A tyrosine on one of the target's helices lay against an isoleucine, a tyrosine and a phenylalanine of the starting binder. The target was an ABM domain-containing protein from Roseobacteraceae, and the binder was a helical minibinder of 84 residues. All structures and outcomes here were computed, not measured, with each effect judged by comparing predicted interfaces.

Target sequence: MKDIVAKTEPITIVVQFQTKPGQQDHAKEVVNRILRDVLAEEGNVNVQMFQDPDDPTKFLFIETFVSKAAETAHTQTPHMQRFYQEIAEPLDGESTLAYWRPYGLFEGAGARTVDFDLPN

Starting binder: ESKEEFRKSGKYAIAKNYLKIIVHQLDDEDLSEEEIKARKEAVELYEEILEDPENYQKLMNFFFKEAGKLESFKEFKEALKKLA

Backbone model:
Amino acid sequence: MKDIVAKTEPITIVVQFQTKPGQQDHAKEVVNRILRDVLAEEGNVNVQMFQDPDDPTKFLFIETFVSKAAETAHTQTPHMQRFYQEIAEPLDGESTLAYWRPYGLFEGAGARTVDFDLPN
Amino acid sequence: ESKEEFRKSGKYAIAKNYLKIIVHQLDDEDLSEEEIKARKEAVELYEEILEDPENYQKLMNFFFKEAGKLESFKEFKEALKKLA
């Protein structure tokens, strides 16, 4: 039985991918080139980015959009088209994408003490 | 690139994820029986097209130019037939 999310409610995508050995910095550069544009999309709620502490080639991205339509629009942007073309080289064939229904998204008190620099 | 090398490549992974994106875009609780059948047929045809590495660029062009405009699985299936 497939989970179907109504077109007007928020949606979260969970993406796992792995790079070829030694290509993790290349993949980070490709991601870094589009992050500001992704965050600027009208439908983007947030982006969380993770790297496996024991295997630097493994990455996890969690992205929430205001709707199915916003996620579709995201995939059709010029910056995502460039991303898809550029990321093919450092990736290996191991990748997954799953859809989740966000039922809560909150900042804790510690959020004010952690800062991540946006790339240029 | 051989078919087996392609299946292990980042290109293949991206194209498989595109299929999930399109299916999620078009899926609905209330699909008609015709749309459910079209969904199955479109998924099968997409995967068949993807087996040939030479079709990768056609699928990427389709995704970038046309897939966002799809409103039904019947439309998806018919568009894939033009690529095949």
């Amino acid at each position: 039985m497939k989970d179907i999310v109504a077109k007007t409610e928020p949606i979260t995508i969970v993406v796992q991918f792995q790079t070829k050995p030694g290509q993790q910095d290349h993949a980070k550069e490709v991601v870094n080139r589009i992050l500001r544009d992704v965050l600027a999309e009208e439908g983007n709620v947030n982006v969380q980015m993770f790297q496996d502490p024991d295997d630097p080639t493994k990455f996890l991205f969690i992205e929430t959009f205001v709707s199915k339509a916003a996620e579709t629009a995201h995939t059709q942007t010029p910056h995502m088209q460039r991303f898809y073309q550029e990321i093919a080289e450092p990736l290996d064939g191991e990748s997954t994408l799953a859809y989740w229904r966000p039922y809560g998204l909150f900042e804790g008190a510690g959020a004010r003490t952690v800062d991540f620099d946006l790339p240029n | 690139e051989s078919k087996e090398e392609f299946r292990k490549s980042g290109k293949y992974a991206i194209a498989k994820n595109y299929l999930k994106i399109i299916v999620h875009q078009l899926d609905d609780e209330d699909l008609s029986e015709e749309e459910i059948k079209a969904r199955k047929e479109a998924v099968e045809l997409y995967e068949e097209i993807l087996e040939d590495p030479e079709n990768y660029q056609k699928l990427m062009n389709f995704f970038f130019k046309e897939a966002g405009k799809l409103e039904s699985f019947k439309e998806f299936k018919e568009a894939l037939k033009k690529l095949a």

The binder's second helix made most of the contacts. Its Ile14 and Tyr18 met that tyrosine, target Tyr84, while its Asn17, Lys20 and Ile21 gathered around Leu97 on a target strand. Farther along, binder His24 and Gln25 reached target Lys68 and Thr72. The fourth helix placed Phe63 against target Thr75 and Phe64 against target Gln81 and Tyr84, and binder Lys8 shared a main-chain hydrogen bond with target Gly93. Every mutation was made in the binder, and each variant was built from and compared with the best design so far, its parent.

## Variant 1: Ile21Met, Phe63His, Lys65Gly

Together, Ile21Met, Phe63His and Lys65Gly scored about level with the starting design, which remained the parent. Met21 kept the contact with target Leu97, and His63 kept a backbone hydrogen bond to target Gln76, but both stopped packing against target Thr75. Lys65 had made no stable contact, and the glycine only grazed target Gln76. The packing around Thr75 thus seemed dispensable, at least in this combination.

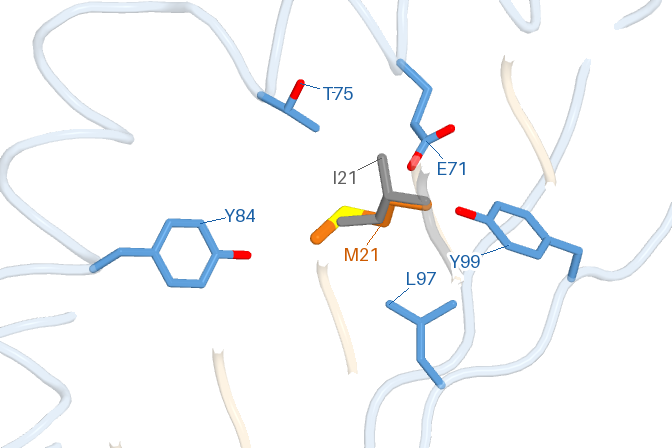
Ile21Met is shown with the old side chain in gray, the new one in orange, and target residues including Thr75 and Leu97 in blue. Each close-up shows one of several predicted models, with close polar atoms joined by dashes; the text goes by what most predictions agree on, which may be fewer bonds.

## Variant 2: Met60Phe

With Met60Phe, computed binding went up, and this variant became the parent. The methionine, on the fourth helix, had only brushed target Tyr84, whereas the phenylalanine rested against Gln81, Tyr84 and Gln85. Binder Gln25 also gained a backbone hydrogen bond to target Lys68. A flat, rigid ring probably covered this face of the target helix better than a slender, flexible chain could.

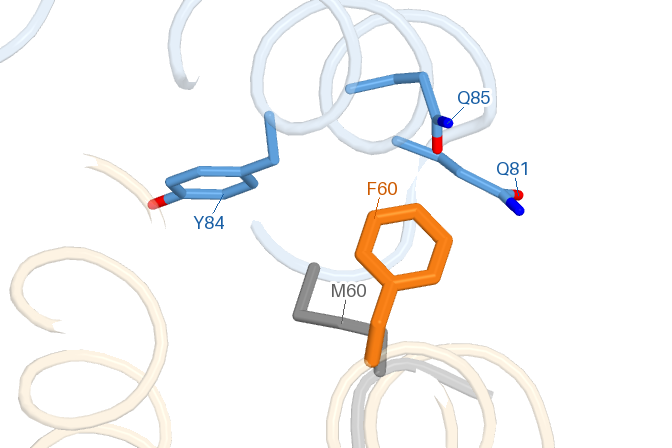
Met60Phe is shown beside target Gln81, Tyr84 and Gln85.

## Variant 3: Ser9Arg, Ile14Tyr, Phe60Met

The variant carrying Ser9Arg, Ile14Tyr and Phe60Met scored far below the parent. It could not be placed reliably on the target, so only the old contacts offered clues. Ser9 had skimmed the target loop from Leu91 to Gly93, and Ile14 had nestled among target Tyr84, Ile87, Ala88 and Leu91, where a tyrosine may have been too large. The useful ring at binder position 60 was also gone, so the loss could not be assigned to one mutation.

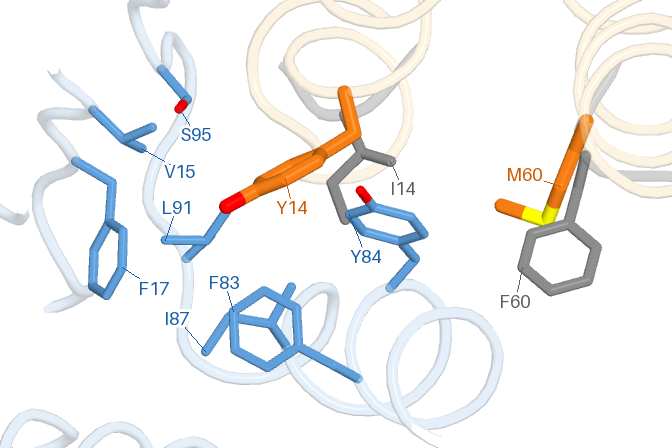
Ile14Tyr and Phe60Met are shown with target residues including Tyr84, Ile87 and Leu91.

## Variant 4: Ile22Pro, His24Asn, Gln25Met

Ile22Pro, His24Asn and Gln25Met were predicted to destabilize the complex severely, and no trustworthy binding mode emerged. In the parent, His24 had leaned on target Lys68 and Tyr99, and Gln25 on target Thr72. Ile22 had no regular partner on the target, but proline lacks the amide hydrogen needed within a helix and may have distorted this one. That explanation was plausible, although the proline was never tried alone.

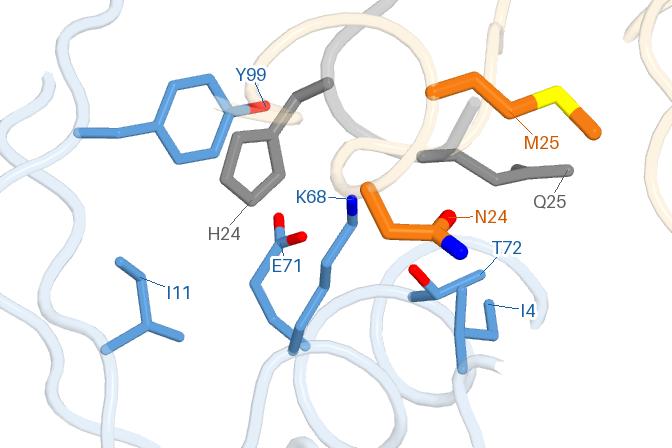
His24Asn and Gln25Met are laid onto the parent's pose near target Lys68, Thr72 and Tyr99.

## Variant 5: Lys20Met, Glu35Trp, Phe60Thr

Computed binding went down sharply with Lys20Met, Glu35Trp and Phe60Thr. Met20 lay against target Leu97 as the lysine had, and position 35, on the third helix, stayed out of the interface. Thr60 kept none of the phenylalanine's contacts. Elsewhere, binder Asn17 and Ile21 came away from target Leu97, and binder Phe64 from target Met80. Losing the ring was a likely contributor, though the other mutations may have added to the damage.

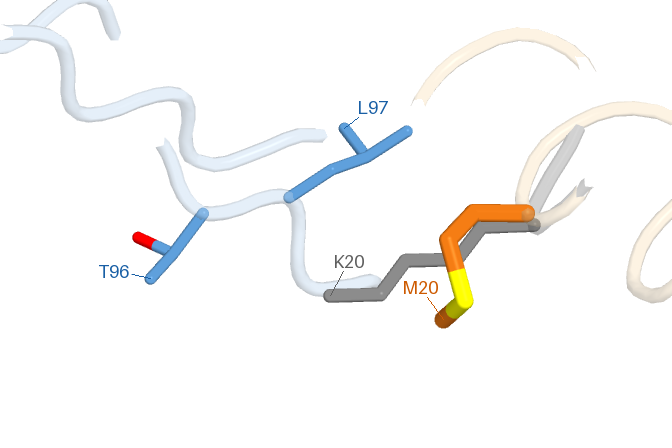
Lys20Met is shown next to target Thr96 and Leu97.

## Variant 6: Glu29Arg

Glu29Arg left computed binding essentially unchanged and was not carried forward. The glutamate sat in a binder loop without a lasting target contact, and the arginine made only glancing contact with target Met1 and Ile4. Even a charge reversal apparently mattered little this far out on the rim.

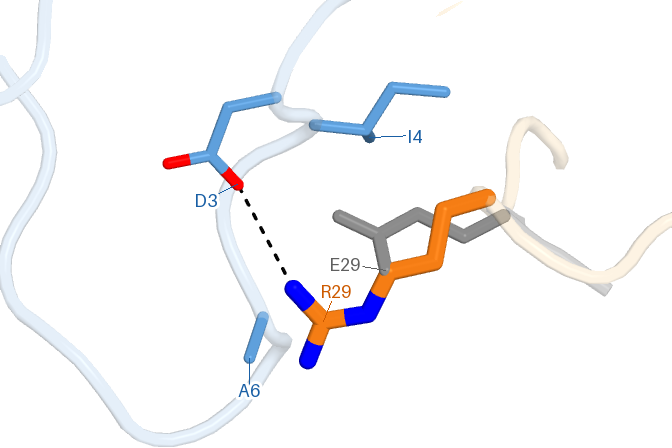
Glu29Arg is shown with target Asp3, Ile4 and Ala6.

## Variant 7: Lys20Tyr

On its own, Lys20Tyr scored far below the parent. The lysine had packed against target Leu97, while the tyrosine only skimmed Met1, Leu97 and Tyr99. Lysine has a run of methylene groups that can bend along a hydrophobic neighbour while leaving its charge in water. A stiff aromatic ring probably could not settle against the strand in the same way.

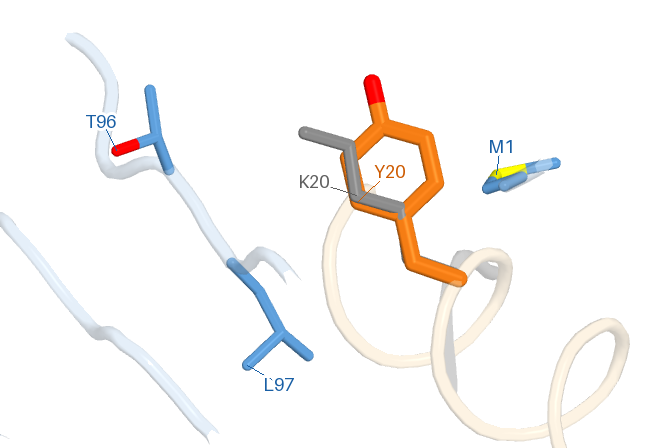
Lys20Tyr is shown near target Met1, Thr96 and Leu97.

## Variant 8: Ser9Glu, Asp28Tyr, Glu35Gln

The combination of Ser9Glu, Asp28Tyr and Glu35Gln was predicted to destabilize the complex greatly, leaving the binder's placement uncertain. Of the two loop residues, Ser9 had lightly touched target Leu91, Asp92 and Gly93, and Asp28 had grazed target Lys2 and Ile4. Glu35 had been outside the interface. Such slight contacts did not explain so large a loss, and repulsion between Glu9 and target Asp92 was only a possibility.

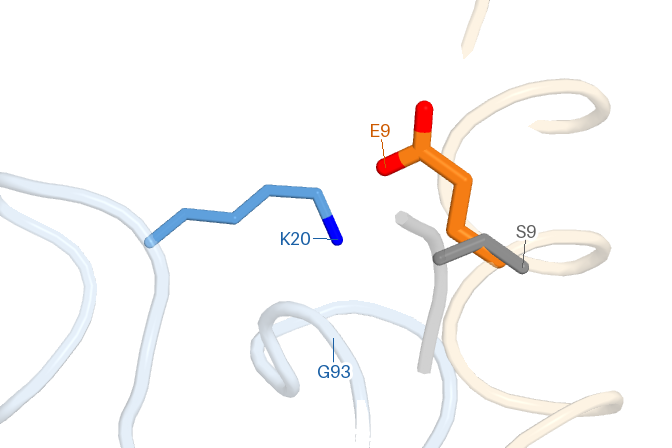
Ser9Glu is shown with the target's Lys20 and Gly93.

## Variant 9: Gln25Lys, Phe63Trp, Gly68Pro

With Gln25Lys, Phe63Trp and Gly68Pro, the design scored above the parent, and all three mutations were carried forward. Lys25 preserved the glutamine's contacts with target Lys68 and Thr72. Trp63 gave up the phenylalanine's hold on target Thr75 and Gln76, but Pro68 settled against Gln76, which the glycine had hardly reached. Binder Tyr18 also gained a hydrogen bond to the main chain of target Thr75. The proline's new packing was an attractive explanation, but this variant alone could not separate the three.

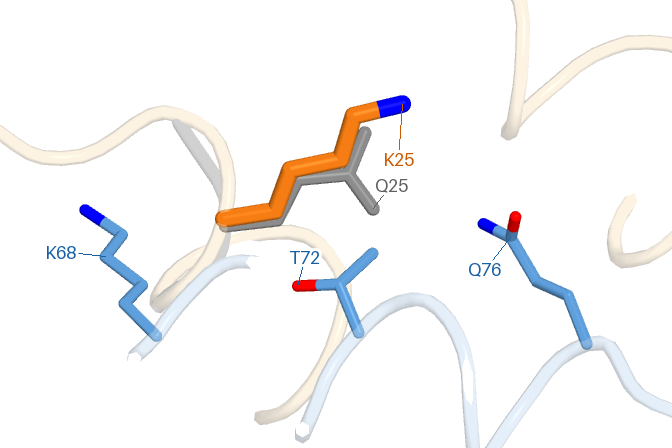
Gln25Lys is shown beside target Lys68, Thr72 and Gln76.

## Variant 10: Ile14Val

Ile14Val scored on a par with the new parent, which was retained. One carbon shorter, valine still met target Tyr84 and Ala88 but no longer reached Ile87 or Leu91, and binder His24 picked up a contact with target Ile11. A smaller branched hydrophobic residue seemed sufficient here with the rest of the interface intact.

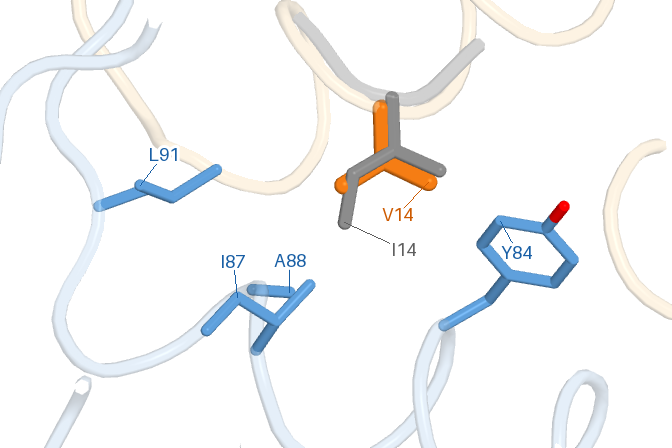
Ile14Val is shown among target Tyr84, Ile87, Ala88 and Leu91.

## Variant 11: His24Asn

His24Asn was predicted neither to stabilize nor to destabilize the complex appreciably, so the histidine stayed. Asparagine kept the backbone hydrogen bond to target Lys68 and the contact with Tyr99, while losing the packing against Lys68. Binder Tyr18 and Trp63 gained hydrogen bonds to target Gln76, perhaps in compensation. This tolerance suggested that the other mutations had caused the trouble in variant 4, although the parent had since changed.

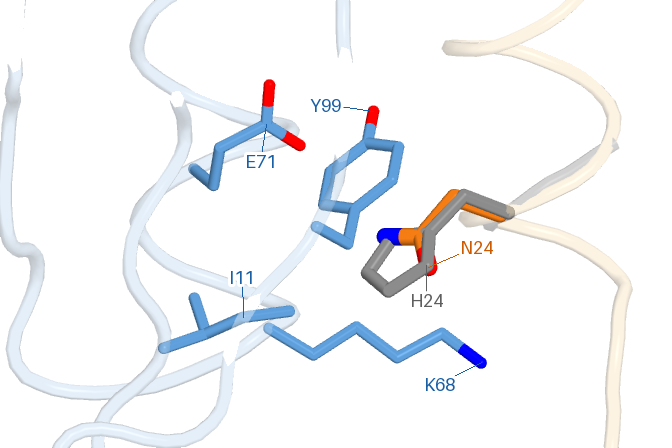
His24Asn is shown with target Ile11, Lys68, Glu71 and Tyr99.

## Variant 12: Ile21Val

Computed binding held roughly steady with Ile21Val, and the parent was kept. Isoleucine had bridged target Thr75 and Leu97, whereas valine reached only Thr75. Binder Tyr18 still hydrogen-bonded to that threonine, though no longer to its main chain. Taken with variant 1, this suggested that position 21 could give up either contact at little cost.

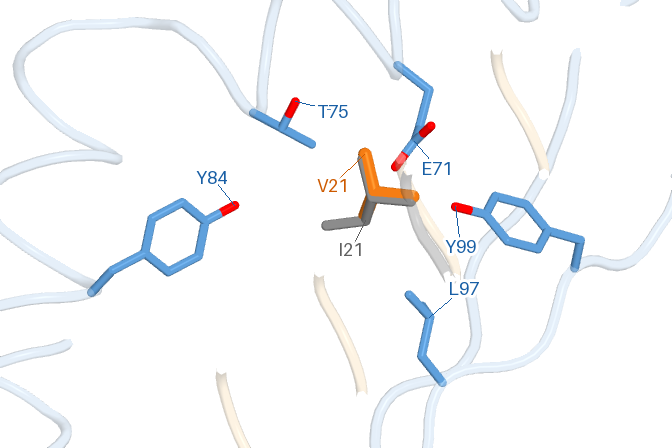
Ile21Val is shown with target residues including Thr75 and Leu97.

## Variant 13: Lys8His, Ile14Val, Phe64Leu

Combining Lys8His, Ile14Val and Phe64Leu gave a variant that scored below the parent. His8 kept the hydrogen bond to target Gly93, as one would expect of a bond between main chains. Val14 again lost target Ile87 and Leu91, and Leu64 held target Gln81 but lost Tyr84. Binder Phe60 also slipped off Gln81, and binder Tyr18 lost its bond to the target Thr75 backbone while gaining one to Gln81. Since Val14 alone had been neutral, suspicion fell mainly on the leucine.

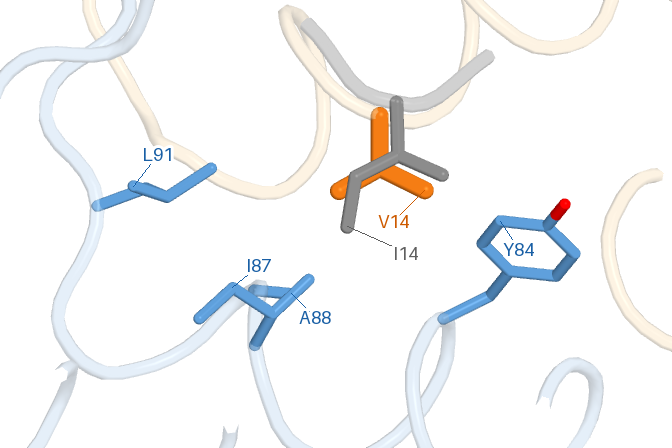
Ile14Val is shown against target Tyr84, Ile87, Ala88 and Leu91.

## Variant 14: Ala13Ser, Ile14Val, Tyr46Trp

Ala13Ser, Ile14Val and Tyr46Trp sent computed binding steeply down. Ser13 turned the alanine's faint contacts into packing against target Gly93 and a hydrogen bond to Ser95, but Val14 retained only target Ala88. Binder Phe64 lost target Tyr84, which binder Trp63 now touched, and the links from binder Phe60 to Gln81 and from binder Tyr18 to the Thr75 backbone disappeared. Position 46, on the third helix, had no stable target contact with either residue. The serine or the bulkier Trp46 may have shifted how the helices sat, but neither was tested alone.

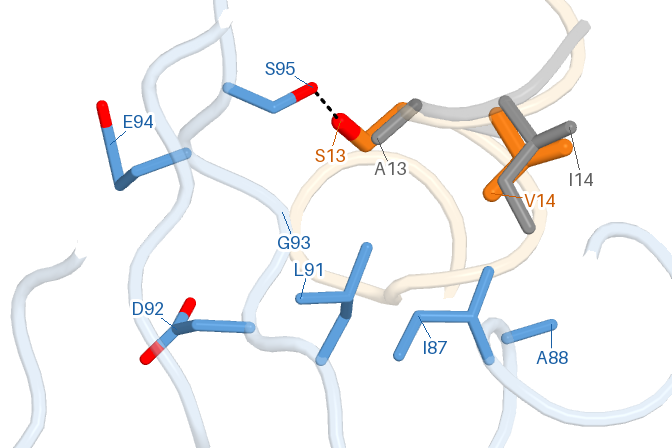
Ile14Val and Ala13Ser are shown with target residues including Ala88, Gly93 and Ser95.

## Variant 15: Phe64Leu

By itself, Phe64Leu was predicted to destabilize the complex strongly. Leucine again kept target Gln81 and lost Tyr84, while binder Phe60 left Gln81 and binder Tyr18 lost its bond to the target Thr75 backbone. Hydrophobicity alone was apparently not enough: the ring seemed both to reach Tyr84 and to support its neighbours. This strengthened the suspicion from variant 13, though why that triple mutant suffered less was unclear.

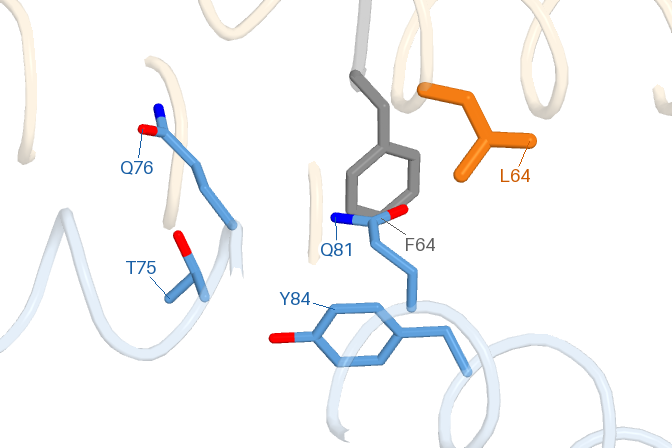
Phe64Leu is shown near target Thr75, Gln76, Gln81 and Tyr84.

## Variant 16: Phe60Met

The reversion Phe60Met scored far below the parent. Broad contact with target Gln81, Tyr84 and Gln85 shrank to a light touch on Tyr84, and the hydrogen bonds from binder Tyr18 to target Thr75 and from binder Lys25 to target Lys68 were lost. Phenylalanine had now outscored methionine in two backgrounds, consistent with this patch favoring a broad aromatic face.

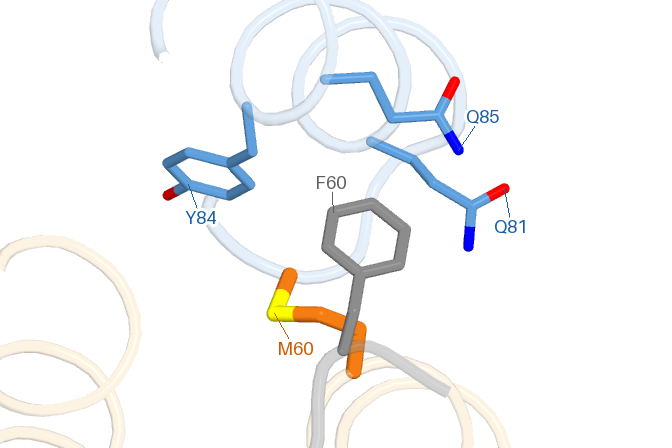
Phe60Met is shown alongside target Gln81, Tyr84 and Gln85.

## Variant 17: Gly10Leu

With Gly10Leu, computed binding went down a long way, and the binder had no dependable position on the target. The glycine, at the start of the second helix, had just touched target Ala88 and Leu91. Its value probably lay in being small enough to let the helix approach, although a need for glycine's unusual backbone freedom could not be excluded.

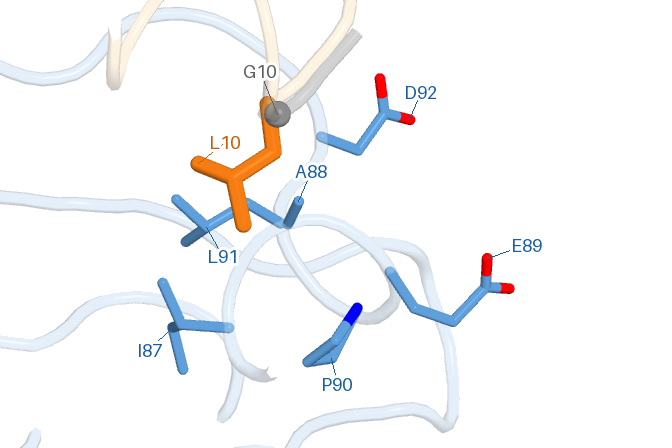
Gly10Leu is laid onto the parent's pose beside target residues Ile87 through Asp92.

## Variant 18: Pro68Gly

Pro68Gly was predicted to destabilize the complex substantially. Glycine only brushed target Gln76, and binder Ile14 lost target Ile87. New contacts from binder His24 to target Ile11 and from binder Trp63 to Gln76 did not make up the difference. Because Lys25 and Trp63 remained, this reversion isolated the proline's importance in that background. Its ring may have supplied both a packing surface and a stiffer local backbone.

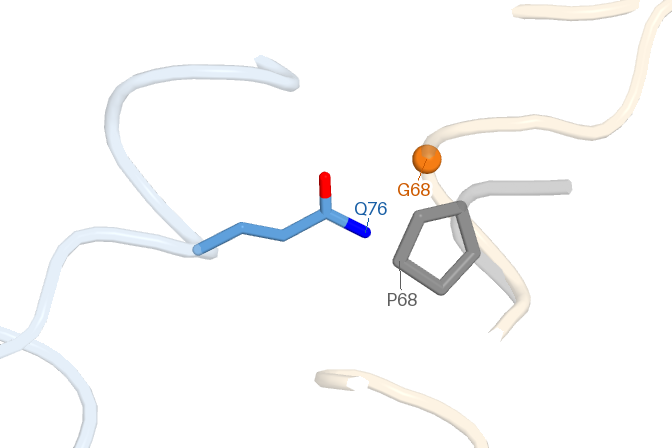
Pro68Gly is shown next to target Gln76.

## The final design and the target's preferences

The best design was variant 9, which carried Gln25Lys, Met60Phe, Phe63Trp and Gly68Pro. It scored far above the starting binder, and its interface was predicted with confidence.

Final binder: ESKEEFRKSGKYAIAKNYLKIIVHKLDDEDLSEEEIKARKEAVELYEEILEDPENYQKLFNFWFKEAPKLESFKEFKEALKKLA

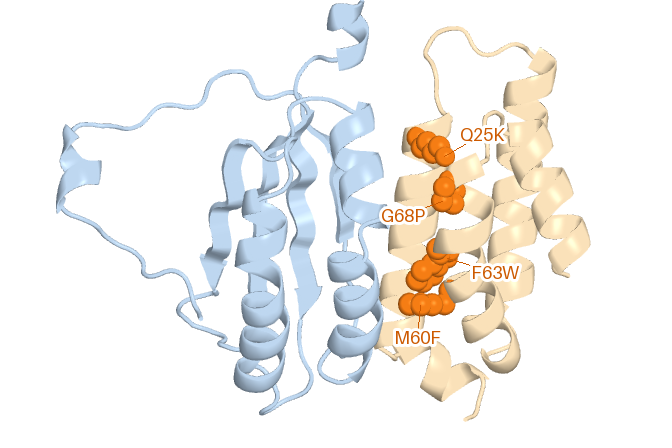
The whole final complex is shown with the target in pale blue, the binder in pale orange, and side chains that differ from the start as orange spheres.

The predictions favored aromatic cover over the target helix bearing Gln81, Tyr84 and Gln85, supplied by phenylalanines at binder positions 60 and 64, together with a proline at binder position 68 against target Gln76. On the binder's second helix, they favored glycine at 10, a branched hydrophobic residue at 14, and lysine at 20 lying along target Leu97. Binder Asn17 and Tyr18 added hydrogen bonds to target Ser95 and Thr75, but were never varied. There was more latitude at binder positions 21, 24 and 29, while the separate worth of Lys25 and Trp63 remained unknown.

The changes to avoid, by these predictions, were replacing either phenylalanine with a smaller or more flexible side chain, returning Pro68 to glycine, and putting a bulky residue at position 10 or an aromatic ring at 20. Tyrosine at 14 and proline within the second helix were also suspect, although each was seen only alongside other mutations.